# Swapping side chains in a minibinder against a TerB family protein

The target is a TerB family tellurite resistance protein from Cytophagales, or possibly one domain of it.

Target sequence: MIEAFKSLNPDEVKIMMEAPVWVTILIASADHKIDKEELDEALSMIHLREKTGRFVLREYYHEVDQTFKKDLEAAVASLPDDEQKAGEMVLSHLKKINDVLPKLDRKFAIQFYDAMQDFSMKVAKANGGFLGWFRINYDEKQVVDLPMINDPEKI

Starting binder sequence: SPKLSPSDRRQLKFQANSAMDKIAEMKLEHGLSPEQARKLAASARAAIKDFAKNFPGGDSDPVIDDIFDDRLEALLELQ

All structures here are computer models, so every effect on binding is a prediction, not a measurement.

## Around the target's Arg54

Q: Ala74, on binder helix 3, touches the target's Arg54 and Phe55 and makes a backbone hydrogen bond to its Arg58. How is binding affected by leucine in place of Ala74?

A: Positively, in the prediction, and this candidate becomes the working design. Leu74 lies against the target's Thr52, Phe55 and Arg58. The binder's Asp66 gains a salt bridge to target Arg54, and its Asp70 and Arg71 gain hydrogen bonds to the target backbone, while its Leu28 leaves target Thr52. The benefit may come from reseating helix 3 more than from leucine itself.

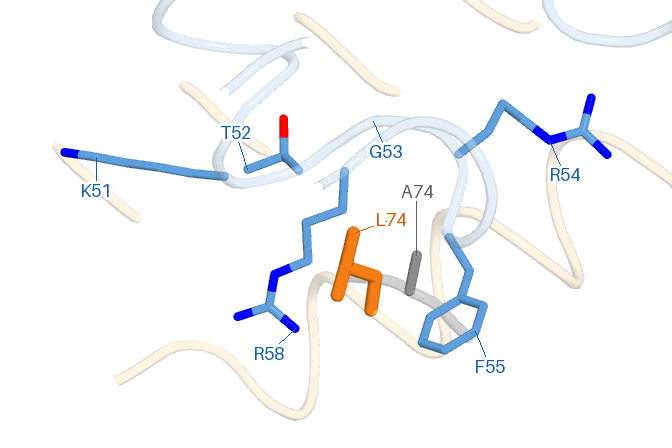
Leucine in place of Ala74 near target Thr52, Phe55 and Arg58, with the old side chain gray, the new one orange and target residues blue. The close-ups each come from a single predicted structure, whose polar contacts are dashed; the text goes by what most predictions agree on, which may be fewer bonds.

Q: Judge a candidate with aspartate in place of Asn17, glutamine in place of Glu25 and glycine in place of Ser60. Asn17 rests on target Asp118, Glu25 grazes target Leu48, and Ser60 has no lasting contact. Does binding drop?

A: Yes, predicted binding drops sharply. Asp17 pairs with target Arg54 but sits near the like charge of target Asp118, and the binder's Asp66 and Asp70 lose their bridges to that arginine. Repulsion and competition are plausible causes, though the three swaps cannot be separated here.

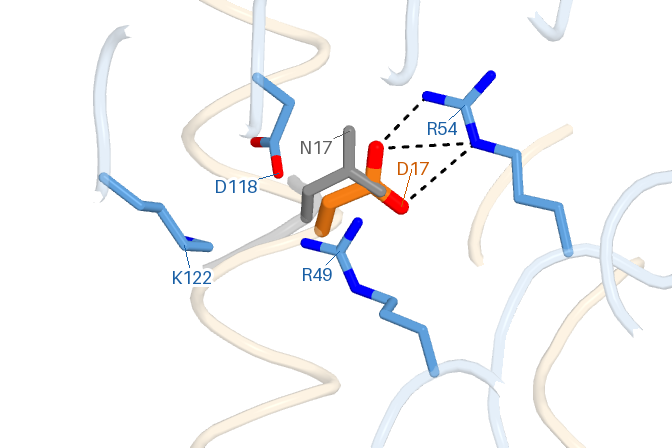
Aspartate in place of Asn17, with target Arg49, Arg54, Asp118 and Lys122.

Q: The binder's Asp70 forms a salt bridge with target Arg54 and a hydrogen bond to the backbone of target Phe55. Does alanine in place of Asp70 give better affinity than the working design has?

A: No, much poorer predicted affinity. Ala70 only brushes the arginine, the binder's Arg71 slips off target Gly53 and Arg54, and its Arg9 loses a bridge to target Glu153. The carboxylate probably anchors helix 3 through bonds that a methyl group cannot make.

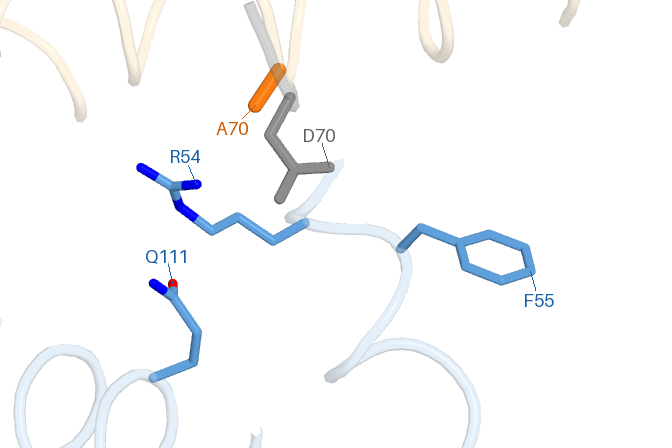
Alanine in place of Asp70, with target Arg54, Phe55 and Gln111.

## Helix 1 and positions off the interface

Q: Asp21, on binder helix 1, touches the target's Leu48 and bridges its Arg49 and Lys122, close to its Asp118. Does leucine in place of Asp21 make the binder stickier?

A: No, it is predicted to be far less sticky, and has no reliable placement on the target. Pairing with the positive side chains apparently matters more than any hydrophobic contact leucine could offer.

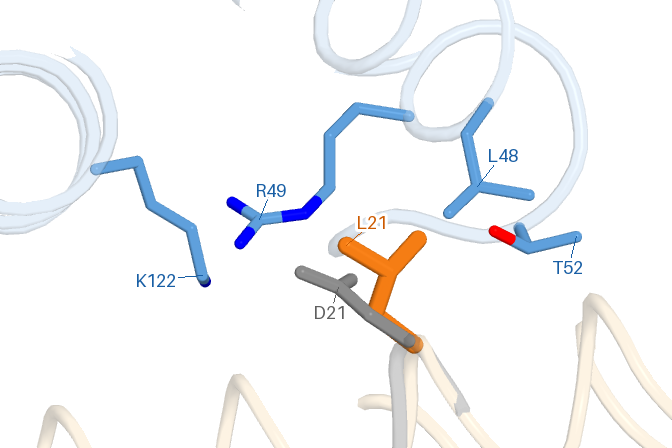
Leucine in place of Asp21, overlaid on the earlier pose, with target Leu48, Arg49, Thr52 and Lys122.

Q: The binder's Arg38 and Ala44, on helix 2, and Val63, on helix 3, make no lasting target contact. Is binding lost with lysine in place of Arg38, serine in place of Ala44 and isoleucine in place of Val63?

A: No, predicted binding improves, and all three swaps join the working design. The new residues also stay clear of the target, so contacts do not explain the gain.

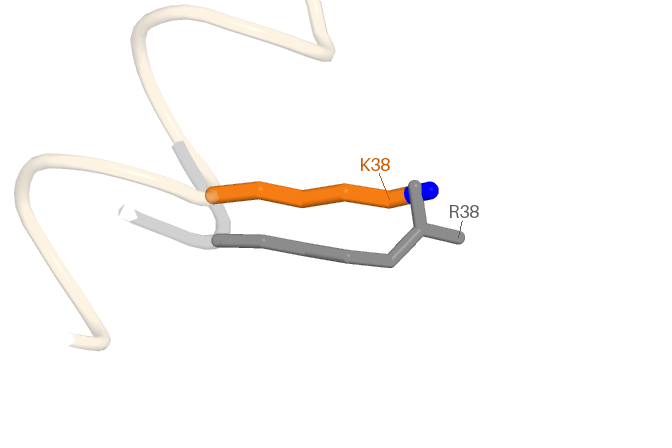
Lysine in place of Arg38, with no target residue near enough to draw.

Q: Should I prioritize making a binder with asparagine in place of Phe14, threonine in place of Glu25 and phenylalanine in place of Leu78? Phe14 lies against the target's Met121, Lys122 and Lys125, Glu25 against its Leu48, and Leu78 against its Lys51 and Thr52.

A: No, deprioritize it; predicted binding falls. Asn14 keeps target Met121 and hydrogen-bonds to target Asp118, but Thr25 only skims the target's Leu48, and Phe78 its Arg58. Looser packing may be responsible, though no single swap can be blamed.

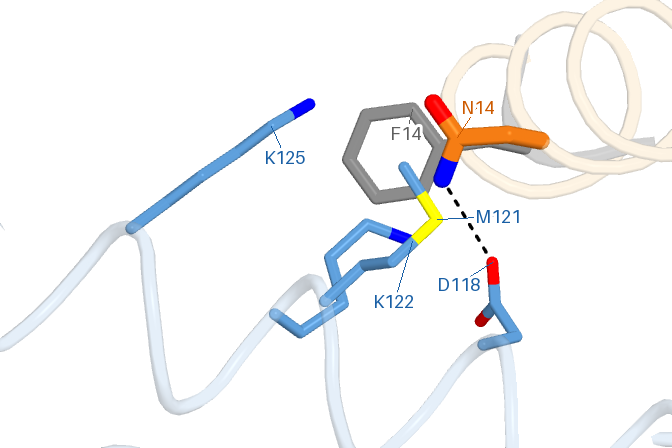
Asparagine in place of Phe14, with target Asp118, Met121, Lys122 and Lys125.

Q: The binder's Asn17 still rests on target Asp118. How is binding affected by aspartate in place of Asn17, this time alone?

A: Very negatively, in the prediction, with no dependable bound arrangement. This swap is harmful by itself, probably because it replaces a neutral amide with a negative charge beside the target's aspartate.

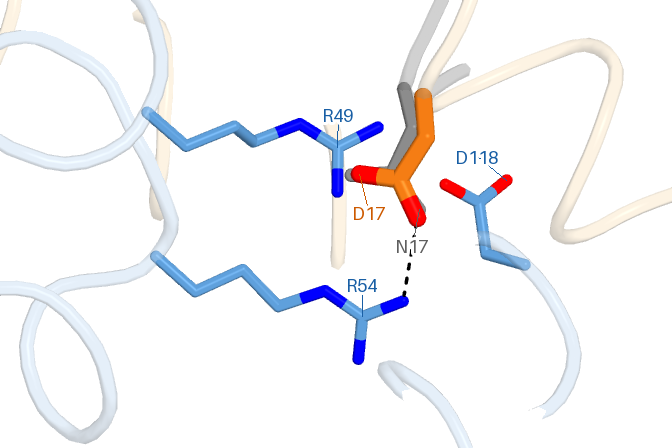
Aspartate in place of Asn17, with target Arg49, Arg54 and Asp118.

## Polar contacts on helices 1 and 3

Q: Judge a candidate with lysine in place of Arg9, tyrosine in place of Asn17, and tryptophan in place of both Ser18 and Asp70. The old residues respectively bridge the target's Glu153, touch its Asp118, graze its Lys122 and bridge its Arg54. Does binding drop?

A: Yes, predicted binding drops steeply, and the docking is uncertain. Losing the binder's Asp70 could suffice, as with alanine, and three large rings may add crowding.

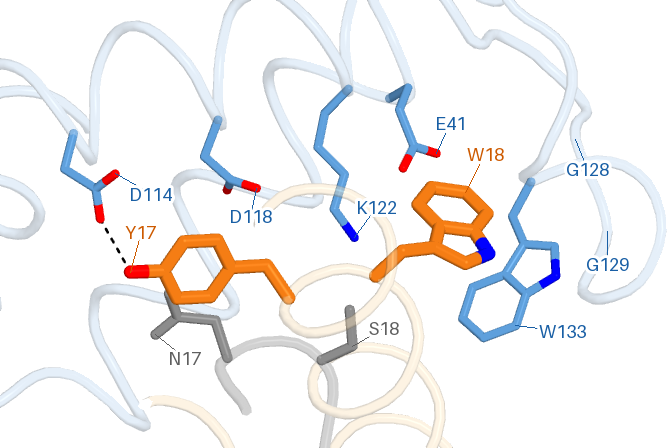
Tyrosine in place of Asn17 and tryptophan in place of Ser18, with target residues including Asp114, Asp118 and Lys122.

Q: The binder's Asp21 bridges target Arg49 and Lys122, its Asp66 bridges target Arg54, and its Ile67 brushes that same arginine. Its Arg71 hydrogen-bonds to target Thr52 and lies along target Gly53 and Arg54. Does affinity beat the working design's with glycine in place of both aspartates, asparagine in place of Ile67 and phenylalanine in place of Arg71?

A: No, predicted affinity is far poorer, with no trustworthy complex. Likely reasons are the missing salt bridges and glycine's tendency to loosen helices.

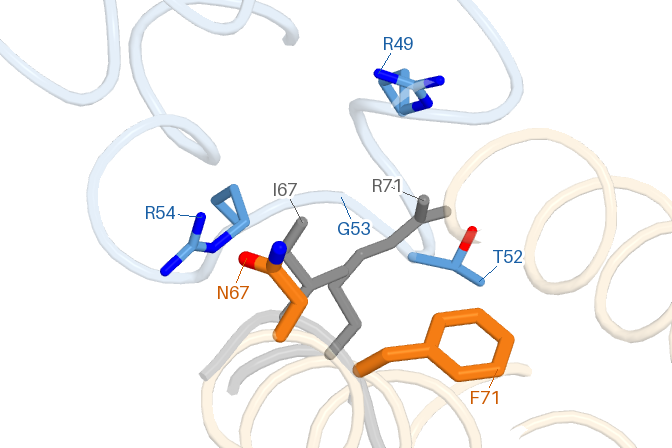
Phenylalanine in place of Arg71 and asparagine in place of Ile67, overlaid on the earlier pose, with target Arg49, Thr52, Gly53 and Arg54.

Q: Is the binder stickier with tryptophan in place of Asn17, tyrosine in place of Asp70 and serine in place of Arg71? Asn17 touches target Asp118, while the other two hold the target's stretch from Thr52 to Phe55.

A: No, it is expected to be much less sticky, and its position is unresolved. Tyrosine cannot replace the aspartate's charge, and serine is probably too short for the arginine's contacts.

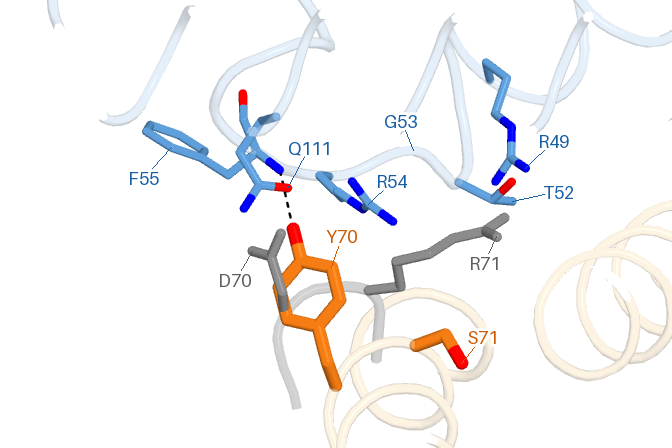
Tyrosine in place of Asp70 and serine in place of Arg71, with target Thr52, Gly53, Arg54 and Phe55.

Q: The binder's Arg10 touches target Gln117 and bridges target Asp145, and its Arg71 and Leu78 both meet target Thr52. Is binding lost with methionine in place of Arg10 and isoleucine in place of both Arg71 and Leu78?

A: Yes, predicted binding declines heavily, leaving no credible docking. Hydrophobic side chains cannot supply the arginines' polar bonds, which may explain the loss.

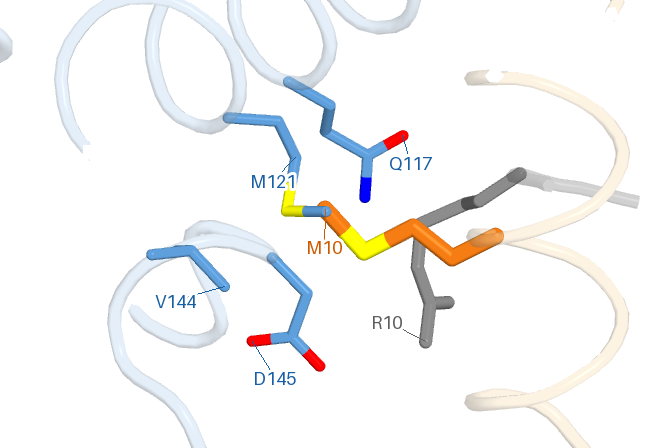
Methionine in place of Arg10, with target Gln117, Met121, Val144 and Asp145.

## Nonpolar positions and their charged neighbors

Q: Should I prioritize leucine in place of Phe14, alanine in place of both Pro34 and Leu74, and asparagine in place of Glu77? Phe14 lies against target Met121, Lys122 and Lys125, Leu74 touches target Phe55, and the other two have no lasting contact.

A: Yes, prioritize it; predicted binding rises, and this becomes the working design. Leu14 and the restored Ala74 touch the target only lightly. The binder's Glu25 takes over the bridge to target Lys122 from its Asp21, which leans on target Arg49 and escapes the like charge of target Asp118. Its Asp70 adds a backbone hydrogen bond to target Arg58, while its Asn17 mostly lets go. Better charge pairing may be the reason, but credit belongs to the four swaps together.

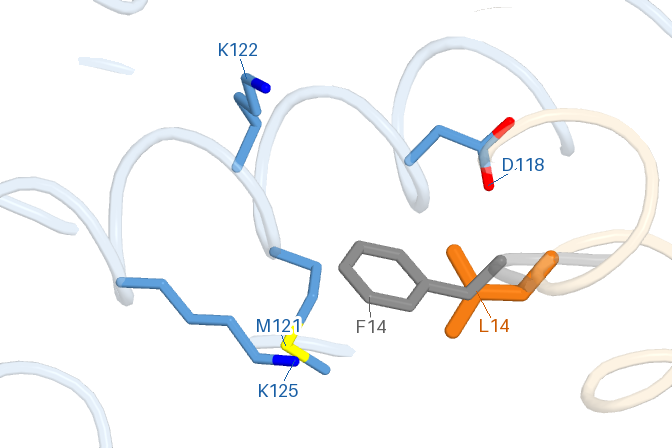
Leucine in place of Phe14, with target Asp118, Met121, Lys122 and Lys125.

Q: How is binding affected by isoleucine in place of Arg10, leucine in place of Ala24, aspartate in place of Ile67 and serine in place of Arg71? The old residues respectively bridge the target's Asp145, touch its Leu48, brush its Arg54 and hydrogen-bond to its Thr52 backbone.

A: Very negatively, by prediction, with no convincing fit. Both binder arginines are again missing, and Leu24 may be too large for a spot that suits alanine.

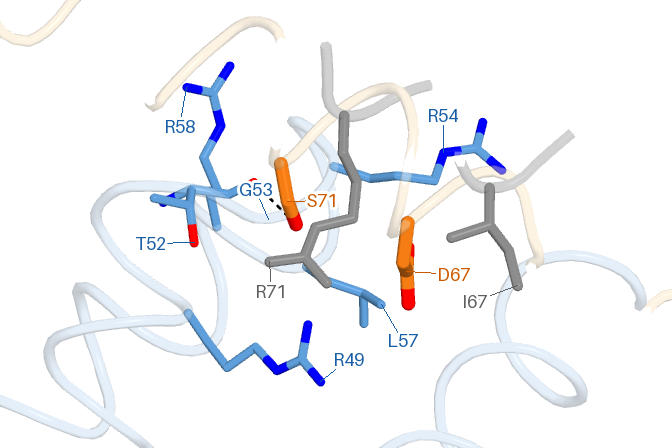
Serine in place of Arg71 and aspartate in place of Ile67, with target Thr52, Gly53, Arg54 and Arg58.

Q: Judge a candidate with tyrosine in place of Lys13, phenylalanine in place of both Asn17 and Leu28, and lysine in place of Ala74. Lys13 bridges target Asp114 and Glu153; the others lightly touch the target near its Asp118, Leu48 and Arg58, respectively. Does binding drop?

A: Yes, computed binding drops a long way, and no placement is secure. Tyr13 cannot form the salt bridges, and Lys74 might repel target Lys51 and Arg58.

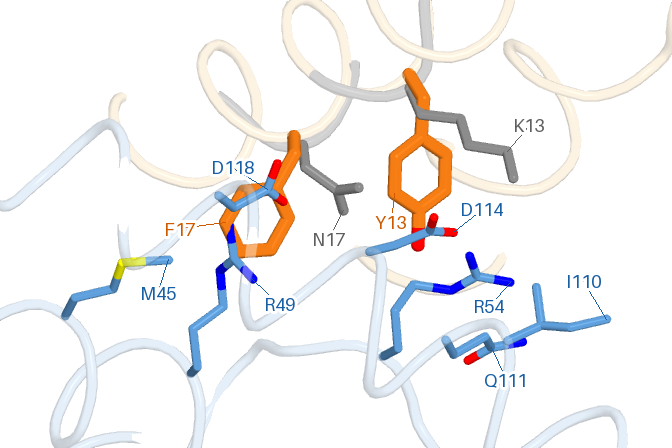
Tyrosine in place of Lys13 and phenylalanine in place of Asn17, overlaid on the earlier pose, with target Arg49, Arg54, Asp114 and Asp118.

Q: Does affinity beat the working design's with lysine in place of Arg10, tryptophan in place of Glu25, valine in place of Leu28 and leucine in place of Ala74? Arg10 bridges target Asp145, Glu25 bridges target Lys122, and the other two make only glancing contact.

A: No, modeled affinity is far poorer, and the complex is doubtful. Leu74 helped earlier and Lys10 keeps its charge, so the lost glutamate is a reasonable suspect, though it is not tested alone.

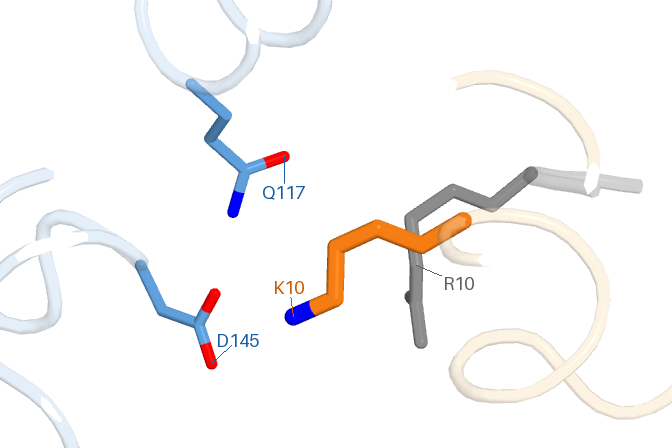
Lysine in place of Arg10, with target Gln117 and Asp145.

Q: Is the binder stickier with glutamate in place of both Lys13 and Leu28, and phenylalanine in place of Arg71? Lys13 bridges target Asp114 and Glu153, Leu28 grazes target Leu48, and Arg71 lies along target Thr52 to Arg54.

A: No, it is predicted to be much less sticky, with no settled binding position. Reversing the charge at binder position 13 probably turns attraction into repulsion, and phenylalanine cannot make the arginine's side-chain hydrogen bonds.

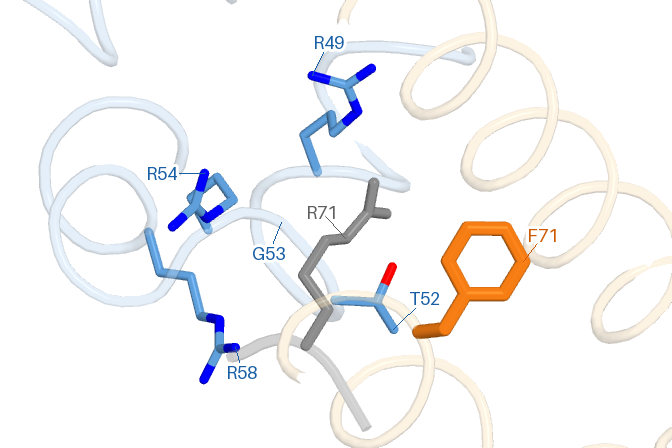
Phenylalanine in place of Arg71, overlaid on the earlier pose, with target Arg49, Thr52, Gly53 and Arg54.

## The interface as a whole

The best design carries Leu14, Ala34, Lys38, Ser44, Ile63 and Asn77, with position 74 back to alanine. It is predicted to bind far better than the starting binder, through a confidently modeled interface.

Final binder sequence: SPKLSPSDRRQLKLQANSAMDKIAEMKLEHGLSAEQAKKLAASSRAAIKDFAKNFPGGDSDPIIDDIFDDRLEALLNLQ

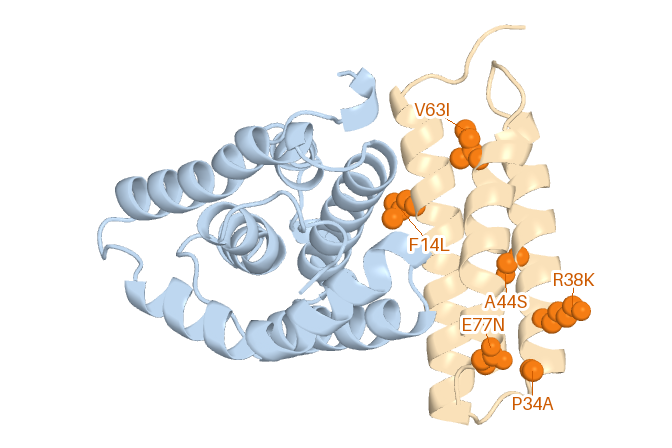
The final complex, with the target pale blue, the binder pale orange and side chains that differ from the start as orange spheres.

The predictions favor matched charges along two binder helices. On helix 1, Arg9, Arg10 and Lys13 offer positive charge to the target's Glu153, Asp145 and Asp114, while Asp21 and Glu25 offer negative charge to its Arg49 and Lys122. On helix 3, Asp66 and Asp70 pair with target Arg54, and Arg71 hydrogen-bonds to the target's Thr52 backbone. Nonpolar contact comes from binder Pro6 on target Lys154, binder Ala24 on target Leu48, and binder Leu78 on target Lys51 and Thr52. Binder positions 14 and 74 need not be bulky.

Single swaps give the firmest predicted warnings: keep the binder's Asp21 and Asp70, and avoid aspartate at its position 17. Evidence from combined swaps, which is less certain, also argues against aromatic rings at position 17 and against replacing Arg10, Lys13 or Arg71.